A tyrosine on a helix, with acidic residues close by, stood out at the site chosen on this target, a HicA family toxin of a type II toxin-antitoxin system from an uncultured Fenollaria species. The binder was a nanobody of 125 residues, numbered here sequentially along the chain and not by an antibody scheme. Every structure and outcome below came from a computer prediction, and none was measured in a lab.

The target: MSKKDKLIKKLRNQPNGMSPEEMEQILVYIGYEFRNQVGSHRHFVRIVNGRQHRFDLLMNKNPVKRYLVDDLLEIIEGE

The starting nanobody: DVQLVESGGGLVQPGGSLRLSCAASGRTISGYTMGWFRQAPGKEREFVVAISGYGNPNDAVSLEGRFTISRDNAKNTVYLQINSLRPEDTAVYYCASRPRYLGGRREEPDGYDYWGQGTLVTVSS

The target's Tyr67 lay in a helical stretch with Asp70, Asp71 and Glu74, beside a strand carrying His53, Arg54, Phe55 and Asp56. The nanobody's CDR3 loop spanned strand and helix, while CDR1 and CDR2 met the helix. Each step altered the incumbent, the best design so far, and was compared with it.

The first step put proline in place of Leu102 and phenylalanine in place of Arg105, both in CDR3. The leucine had rested against the target's Arg54, and the arginine had formed a salt bridge with its Asp56. The variant was a far poorer predicted binder, with no reliable placement on the target. Proline may have distorted the loop, but the two changes could not be judged separately.

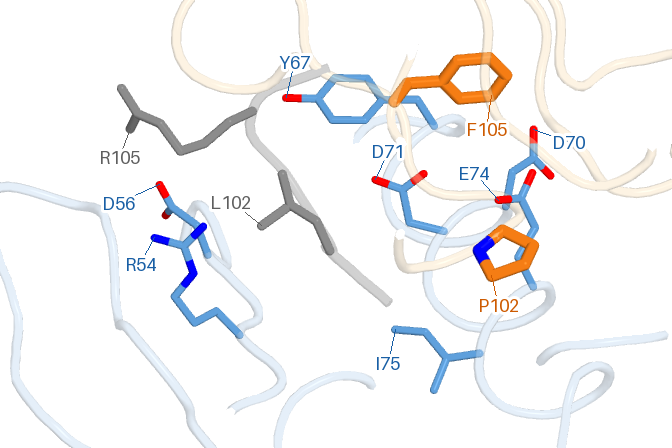
Proline at 102 and phenylalanine at 105, laid onto the incumbent's pose near Arg54 and Asp56, with old side chains gray, new ones orange and target residues blue. The close-ups each come from a single predicted structure, whose polar contacts are dashed; some don't hold up in repeat predictions, and the text doesn't count them.

Next came asparagine in place of Gly53 in CDR2 and tyrosine in place of Gly104 in CDR3. The glycines had made backbone hydrogen bonds to the target's Glu74 and Asp71, respectively. Predicted affinity decreased sharply, and no dependable complex emerged. Glycine lets a backbone approach closely, so either side chain might have been in the way.

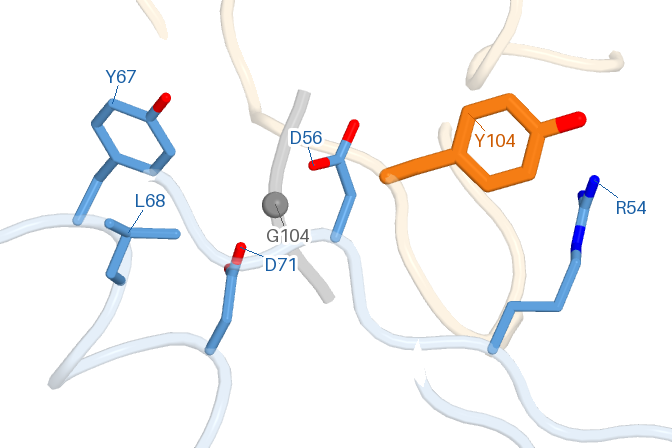
Tyrosine at 104, overlaid on the incumbent's pose near the target's Tyr67, Leu68 and Asp71.

The third step tried aspartate in place of CDR3's Arg106, which had leaned on the target's Tyr67. It ranked far worse, and its docking was uncertain. A short, negative side chain probably lost that packing and was repelled by the helix's Asp70 and Asp71.

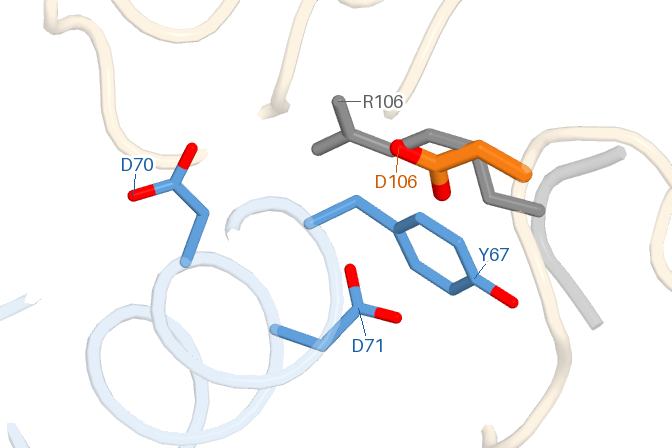
Aspartate at 106, overlaid on the incumbent's pose beside the target's Tyr67, Asp70 and Asp71.

In CDR2, methionine went in place of Ser52, which had touched the target's Asp70. This was expected to reduce affinity greatly, and the nanobody found no convincing position. A largely nonpolar side chain may have had little to offer the surrounding carboxylates.

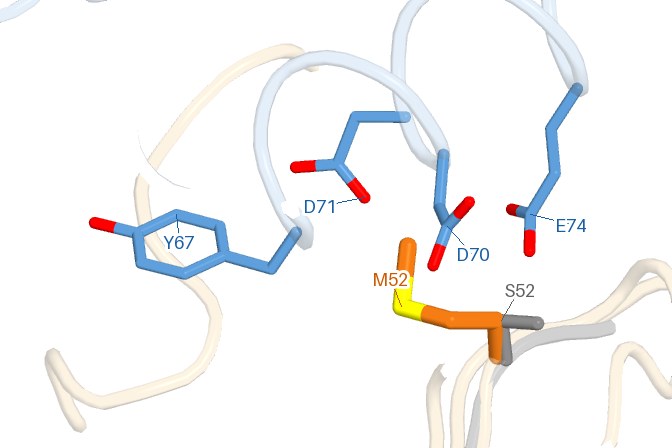
Methionine at 52, overlaid on the incumbent's pose near the target's Asp70, Asp71 and Glu74.

Step five combined proline in place of Tyr101 with arginine in place of Gly103. The tyrosine had packed against the target's His53, while the glycine had hydrogen-bonded, backbone to backbone, with its Arg54 and Asp56. The pair was predicted to impair binding severely and left no trustworthy pose. Either change could have upset CDR3's pairing with the strand.

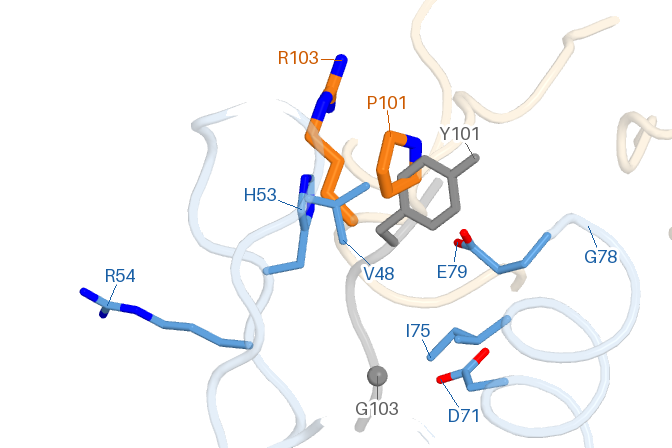
Proline at 101 and arginine at 103, with the target's His53, Arg54, Asp71 and Ile75.

The sixth step brought aspartate in place of Gly31 in CDR1, along with glutamine in place of Ser52 and lysine in place of Asp59 in CDR2. The serine had lain against the target's Asp70, while the glycine and aspartate had only grazed its Glu74 and Arg66, respectively. The result was a better predicted binder and became the incumbent.

Gln52 hydrogen-bonded to the target's Glu74 and the backbone of Asp70, whereas Asp31 and Lys59 made no lasting contact. The nanobody's Arg100 gained a salt bridge to Glu74, and its Thr33 lost a hydrogen bond there. A polar amide plausibly suited this patch more than methionine had, but no single change could be credited.

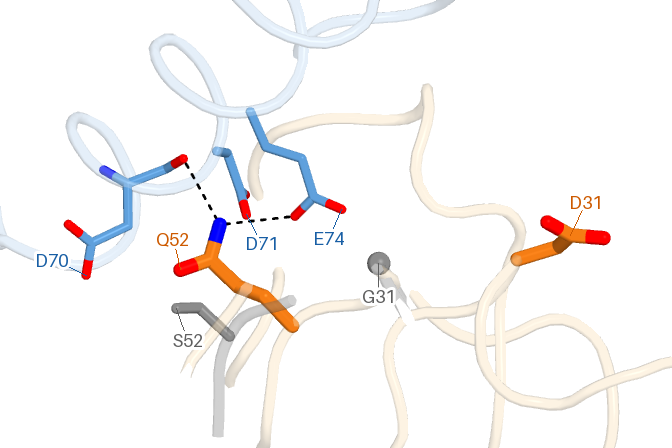
Glutamine at 52 and aspartate at 31, with the target's Asp70, Asp71 and Glu74.

Step seven tested glycine in place of Arg105, which by then had a hydrogen bond to the target's His41 as well as the Asp56 salt bridge. Predicted affinity was essentially unchanged, so the incumbent stayed. The glycine merely brushed the target's Asp56 and Tyr67. The nanobody's Glu108 came to rest on His41, and its Glu107 left Tyr67. The salt bridge was apparently dispensable, perhaps because water competes well for exposed charges.

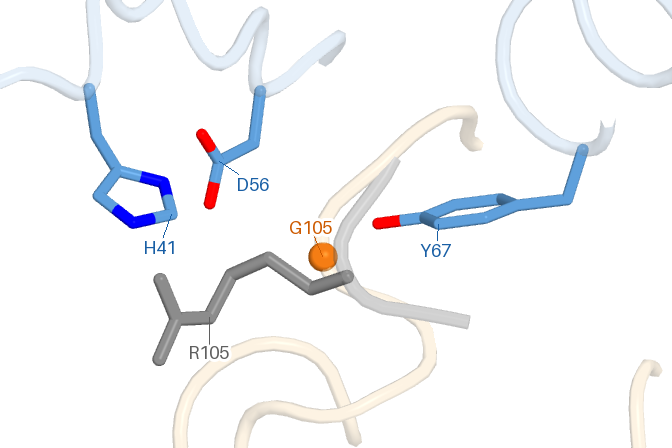
Glycine at 105, with the target's His41, Asp56 and Tyr67.

Proline in place of Tyr101 then returned on its own, removing the ring that lay against the target's His53. The design ranked much worse and could not be docked with confidence. Lost packing or a constrained backbone could have explained it, and this change may have been enough to account for step five.

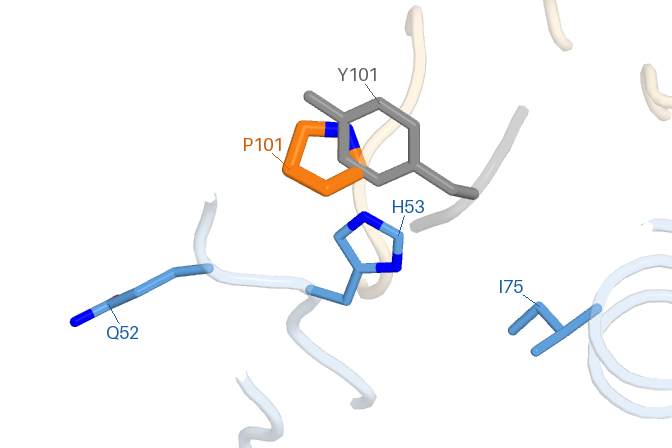
Proline at 101, overlaid on the incumbent's pose near the target's Gln52, His53 and Ile75.

The ninth step set tyrosine in place of Arg106, still the neighbor of the target's Tyr67. Predicted affinity fell steeply, with no settled binding mode. Although aromatic rings can stack, this one lacked arginine's flexibility and positive charge, both likely useful beside an acidic helix.

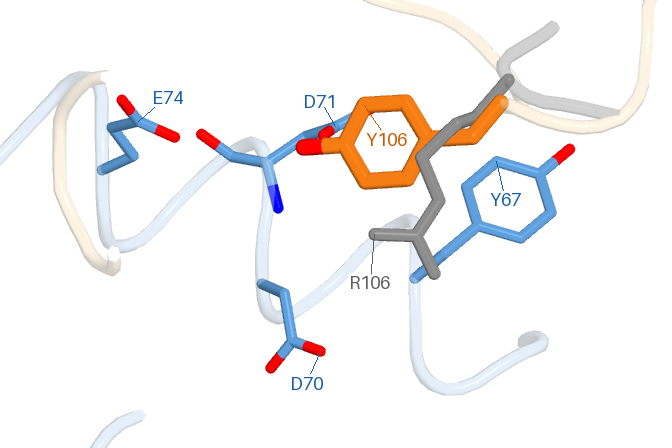
Tyrosine at 106, overlaid on the incumbent's pose with the target's Tyr67, Asp70 and Asp71.

Then came tryptophan in place of Gly104, whose backbone had bonded to the target's Asp71. It was a much poorer predicted binder, without a credible pose. Together with the earlier tyrosine variant, this suggested that the loop passed too near the target here to carry a large ring.

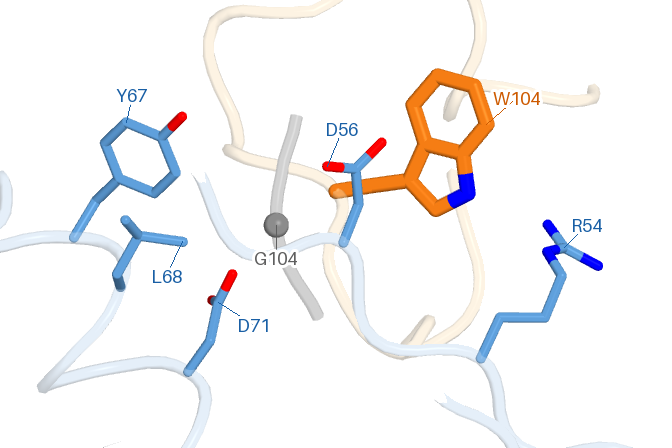
Tryptophan at 104, overlaid on the incumbent's pose among the target's Asp56, Tyr67, Leu68 and Asp71.

Step eleven placed methionine in place of Gly103, proline in place of Arg106 and asparagine in place of Glu107. The glycine had paired with the target's strand, the other two had packed against its Tyr67, and the glutamate had also formed a salt bridge with its Lys65. A large reduction in affinity was expected, and the complex was poorly defined. With so much of CDR3 altered, the cause could not be pinned to one residue.

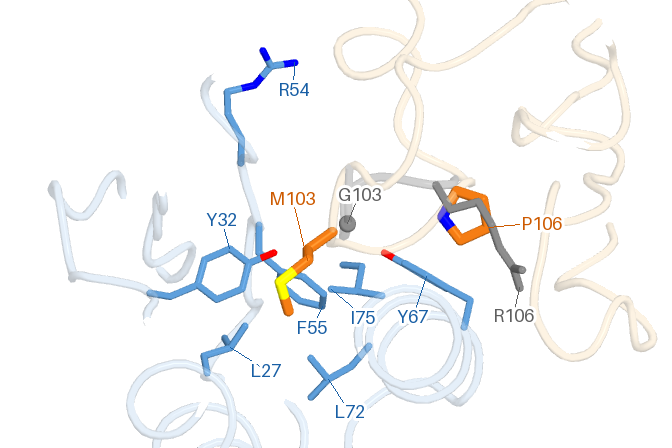
Methionine at 103 and proline at 106, overlaid on the incumbent's pose near the target's Arg54, Phe55 and Tyr67.

Back in CDR2, glutamate went in place of Gly53, by then only in glancing contact with the target's Glu74. The change was predicted to impair binding badly and yielded no firm placement. Charge repulsion was one possible reason, though crowding or backbone strain would also fit the earlier variant carrying asparagine here.

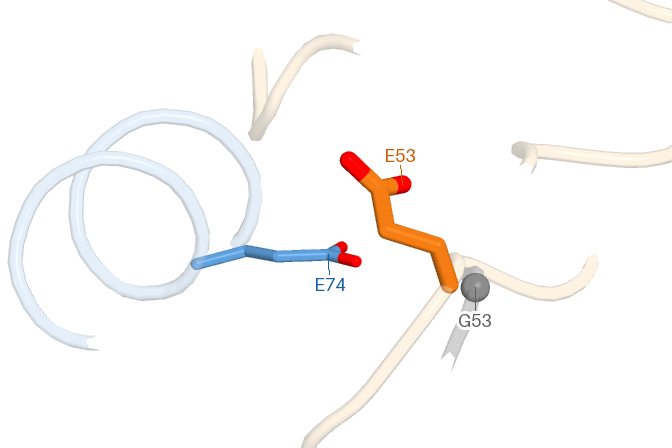
Glutamate at 53, overlaid on the incumbent's pose next to the target's Glu74.

Step thirteen paired threonine in place of Pro57, in CDR2, with glycine in place of Arg105. The proline had no persistent target contact, while the arginine had bonded to the target's His41 and Asp56. Predicted affinity increased, and both changes were carried forward.

Thr57 stayed clear of the target, but Gly105 made a backbone hydrogen bond to its Tyr67. The nanobody's Gln52 switched its hydrogen bond from Glu74 to Asp71, its Tyr54 engaged Asp70 and Asp71, and its Arg98 lost a salt bridge with Asp71. Since the glycine alone had been neutral, the threonine seemed to matter, alone or in combination, perhaps by letting CDR2 relax into a different shape.

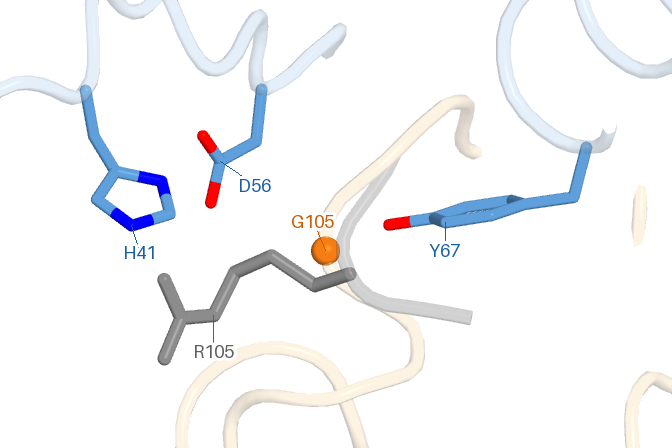
Glycine at 105, shown beside the target's His41, Asp56 and Tyr67.

Next was phenylalanine in place of Arg106, which had both packed against the target's Tyr67 and bonded to it through the backbone. The variant ranked far worse, its position on the target unresolved. As with tyrosine, a neutral ring appeared to be no substitute for a long, positive side chain.

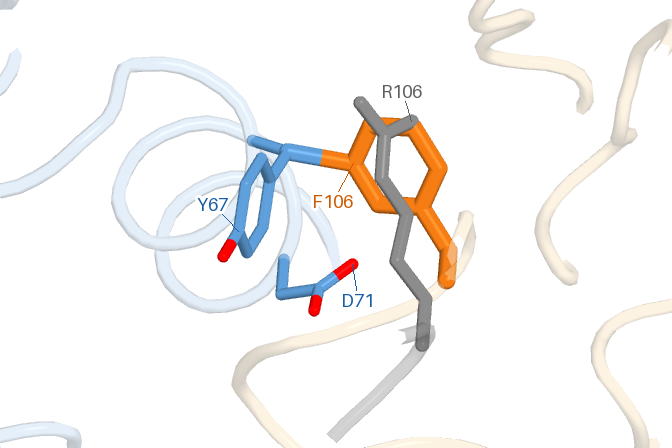
Phenylalanine at 106, with the target's Tyr67 and Asp71.

The fifteenth step introduced aspartate in place of Gly103, the backbone partner of the target's Arg54 and Asp56. Predicted affinity dropped a long way, and no reliable complex formed. The carboxylate may have been pushed toward the target's nonpolar Phe55 and Ile75 and its like-charged Asp71.

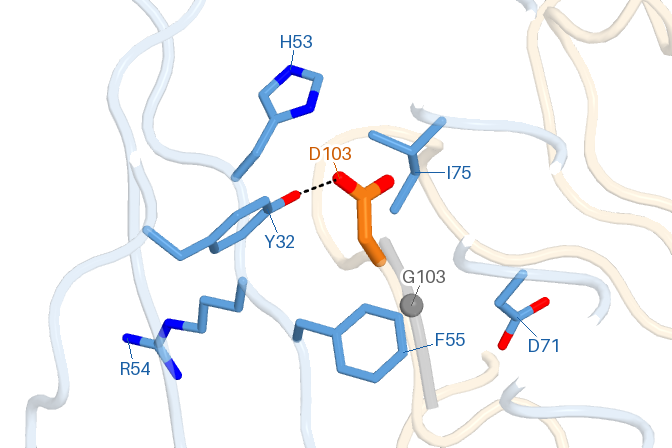
Aspartate at 103, among the target's Arg54, Phe55, Asp71 and Ile75.

Lysine in place of Gly103 brought the opposite charge to the same backbone pairing. This too was expected to reduce affinity greatly, and the pose was again uncertain. The sign of the charge was therefore unlikely to be the whole problem, since either side chain could have been costly to bury between strand and helix.

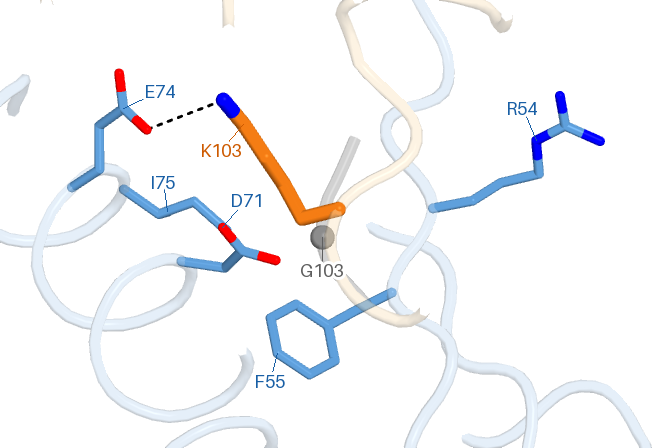
Lysine at 103, with the target's Arg54, Phe55, Asp71 and Ile75.

Step seventeen put serine in place of Gln52, restoring the starting residue where the glutamine had hydrogen-bonded to the target's Asp71. The reversal was predicted to improve binding and gave a new incumbent. The nanobody's Ser52 and Asn56 both hydrogen-bonded to Glu74, its Asn58 settled against Tyr67, and its Arg98 regained the Asp71 salt bridge, while its Tyr54 let go of Asp70 and Asp71. The smaller polar residue probably left room for this arrangement, and whatever glutamine had contributed in step six was no longer needed.

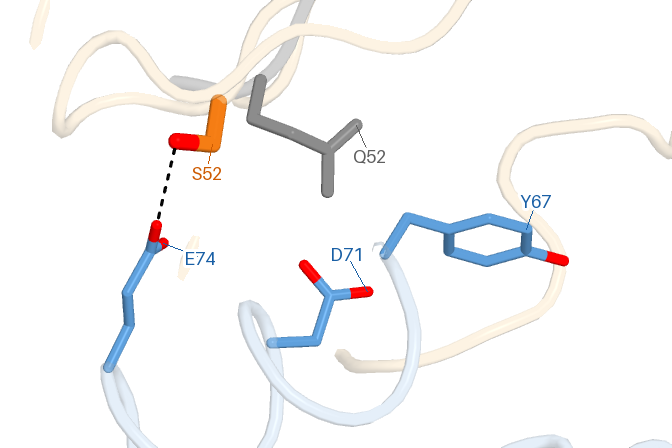
Serine at 52, with the target's Tyr67, Asp71 and Glu74.

Another step tried tyrosine in place of Gly103, which still paired with the backbone of the target's Arg54 and Asp56. It was a poorer predicted binder, and the incumbent stood. The tyrosine kept those bonds and packed against the target's Phe55, Asp71 and Ile75, and the nanobody's Tyr101 and Gly105 extended the strand pairing. However, its Ser52 and Asn56 lost their bonds to Glu74, and its Arg98 lost Asp71. The ring apparently found room at the expense of the grip on the helix.

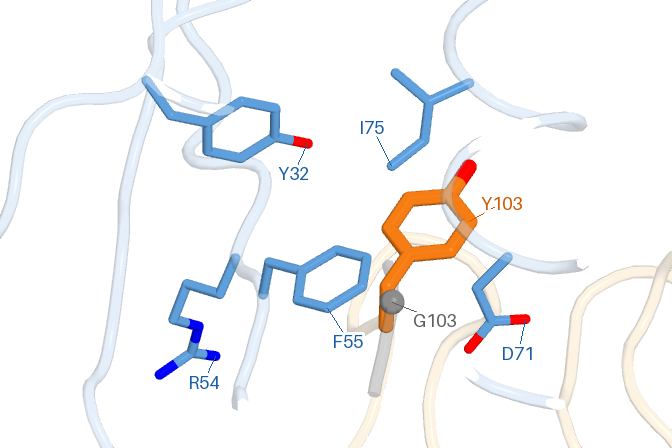
Tyrosine at 103, with the target's Arg54, Phe55, Asp71 and Ile75.

The best design overall was the one from step seventeen, a far better predicted binder than the start, with a confidently modelled interface. It differed from the start by Asp31, Thr57, Lys59 and Gly105.

The final nanobody: DVQLVESGGGLVQPGGSLRLSCAASGRTISDYTMGWFRQAPGKEREFVVAISGYGNTNKAVSLEGRFTISRDNAKNTVYLQINSLRPEDTAVYYCASRPRYLGGGREEPDGYDYWGQGTLVTVSS

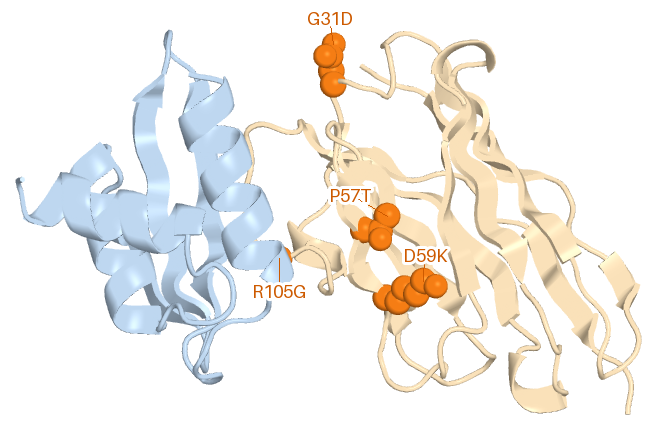
The final complex, with the target pale blue, the nanobody pale orange and the side chains that differ from the start as orange spheres.

Against this target, the predictions favored a CDR3 that lay close along the strand, with Gly103 pairing with the backbone of the target's Arg54 and Asp56, and Gly104 bonding to its Asp71. Beside them, the nanobody's Tyr101 and Leu102 supplied packing against the target's His53 and Arg54. Complementary charges surrounded this core: the nanobody's Arg98 and Arg106 met Asp71, its Glu107 met Lys65, and its Asp113 met Arg54. Of these, only Arg106, which also covered Tyr67, was changed on its own, and no replacement matched it. Position 105 needed no side chain.

In CDR2, the predictions favored small hydrogen-bond donors facing the target's Glu74, as Ser52 and Asn56 were, with glycine at 53 and, less certainly, threonine at 57. They argued against replacing the glycines at 53, 103 and 104, and against proline at 101, methionine at 52, and an acidic or aromatic residue at 106.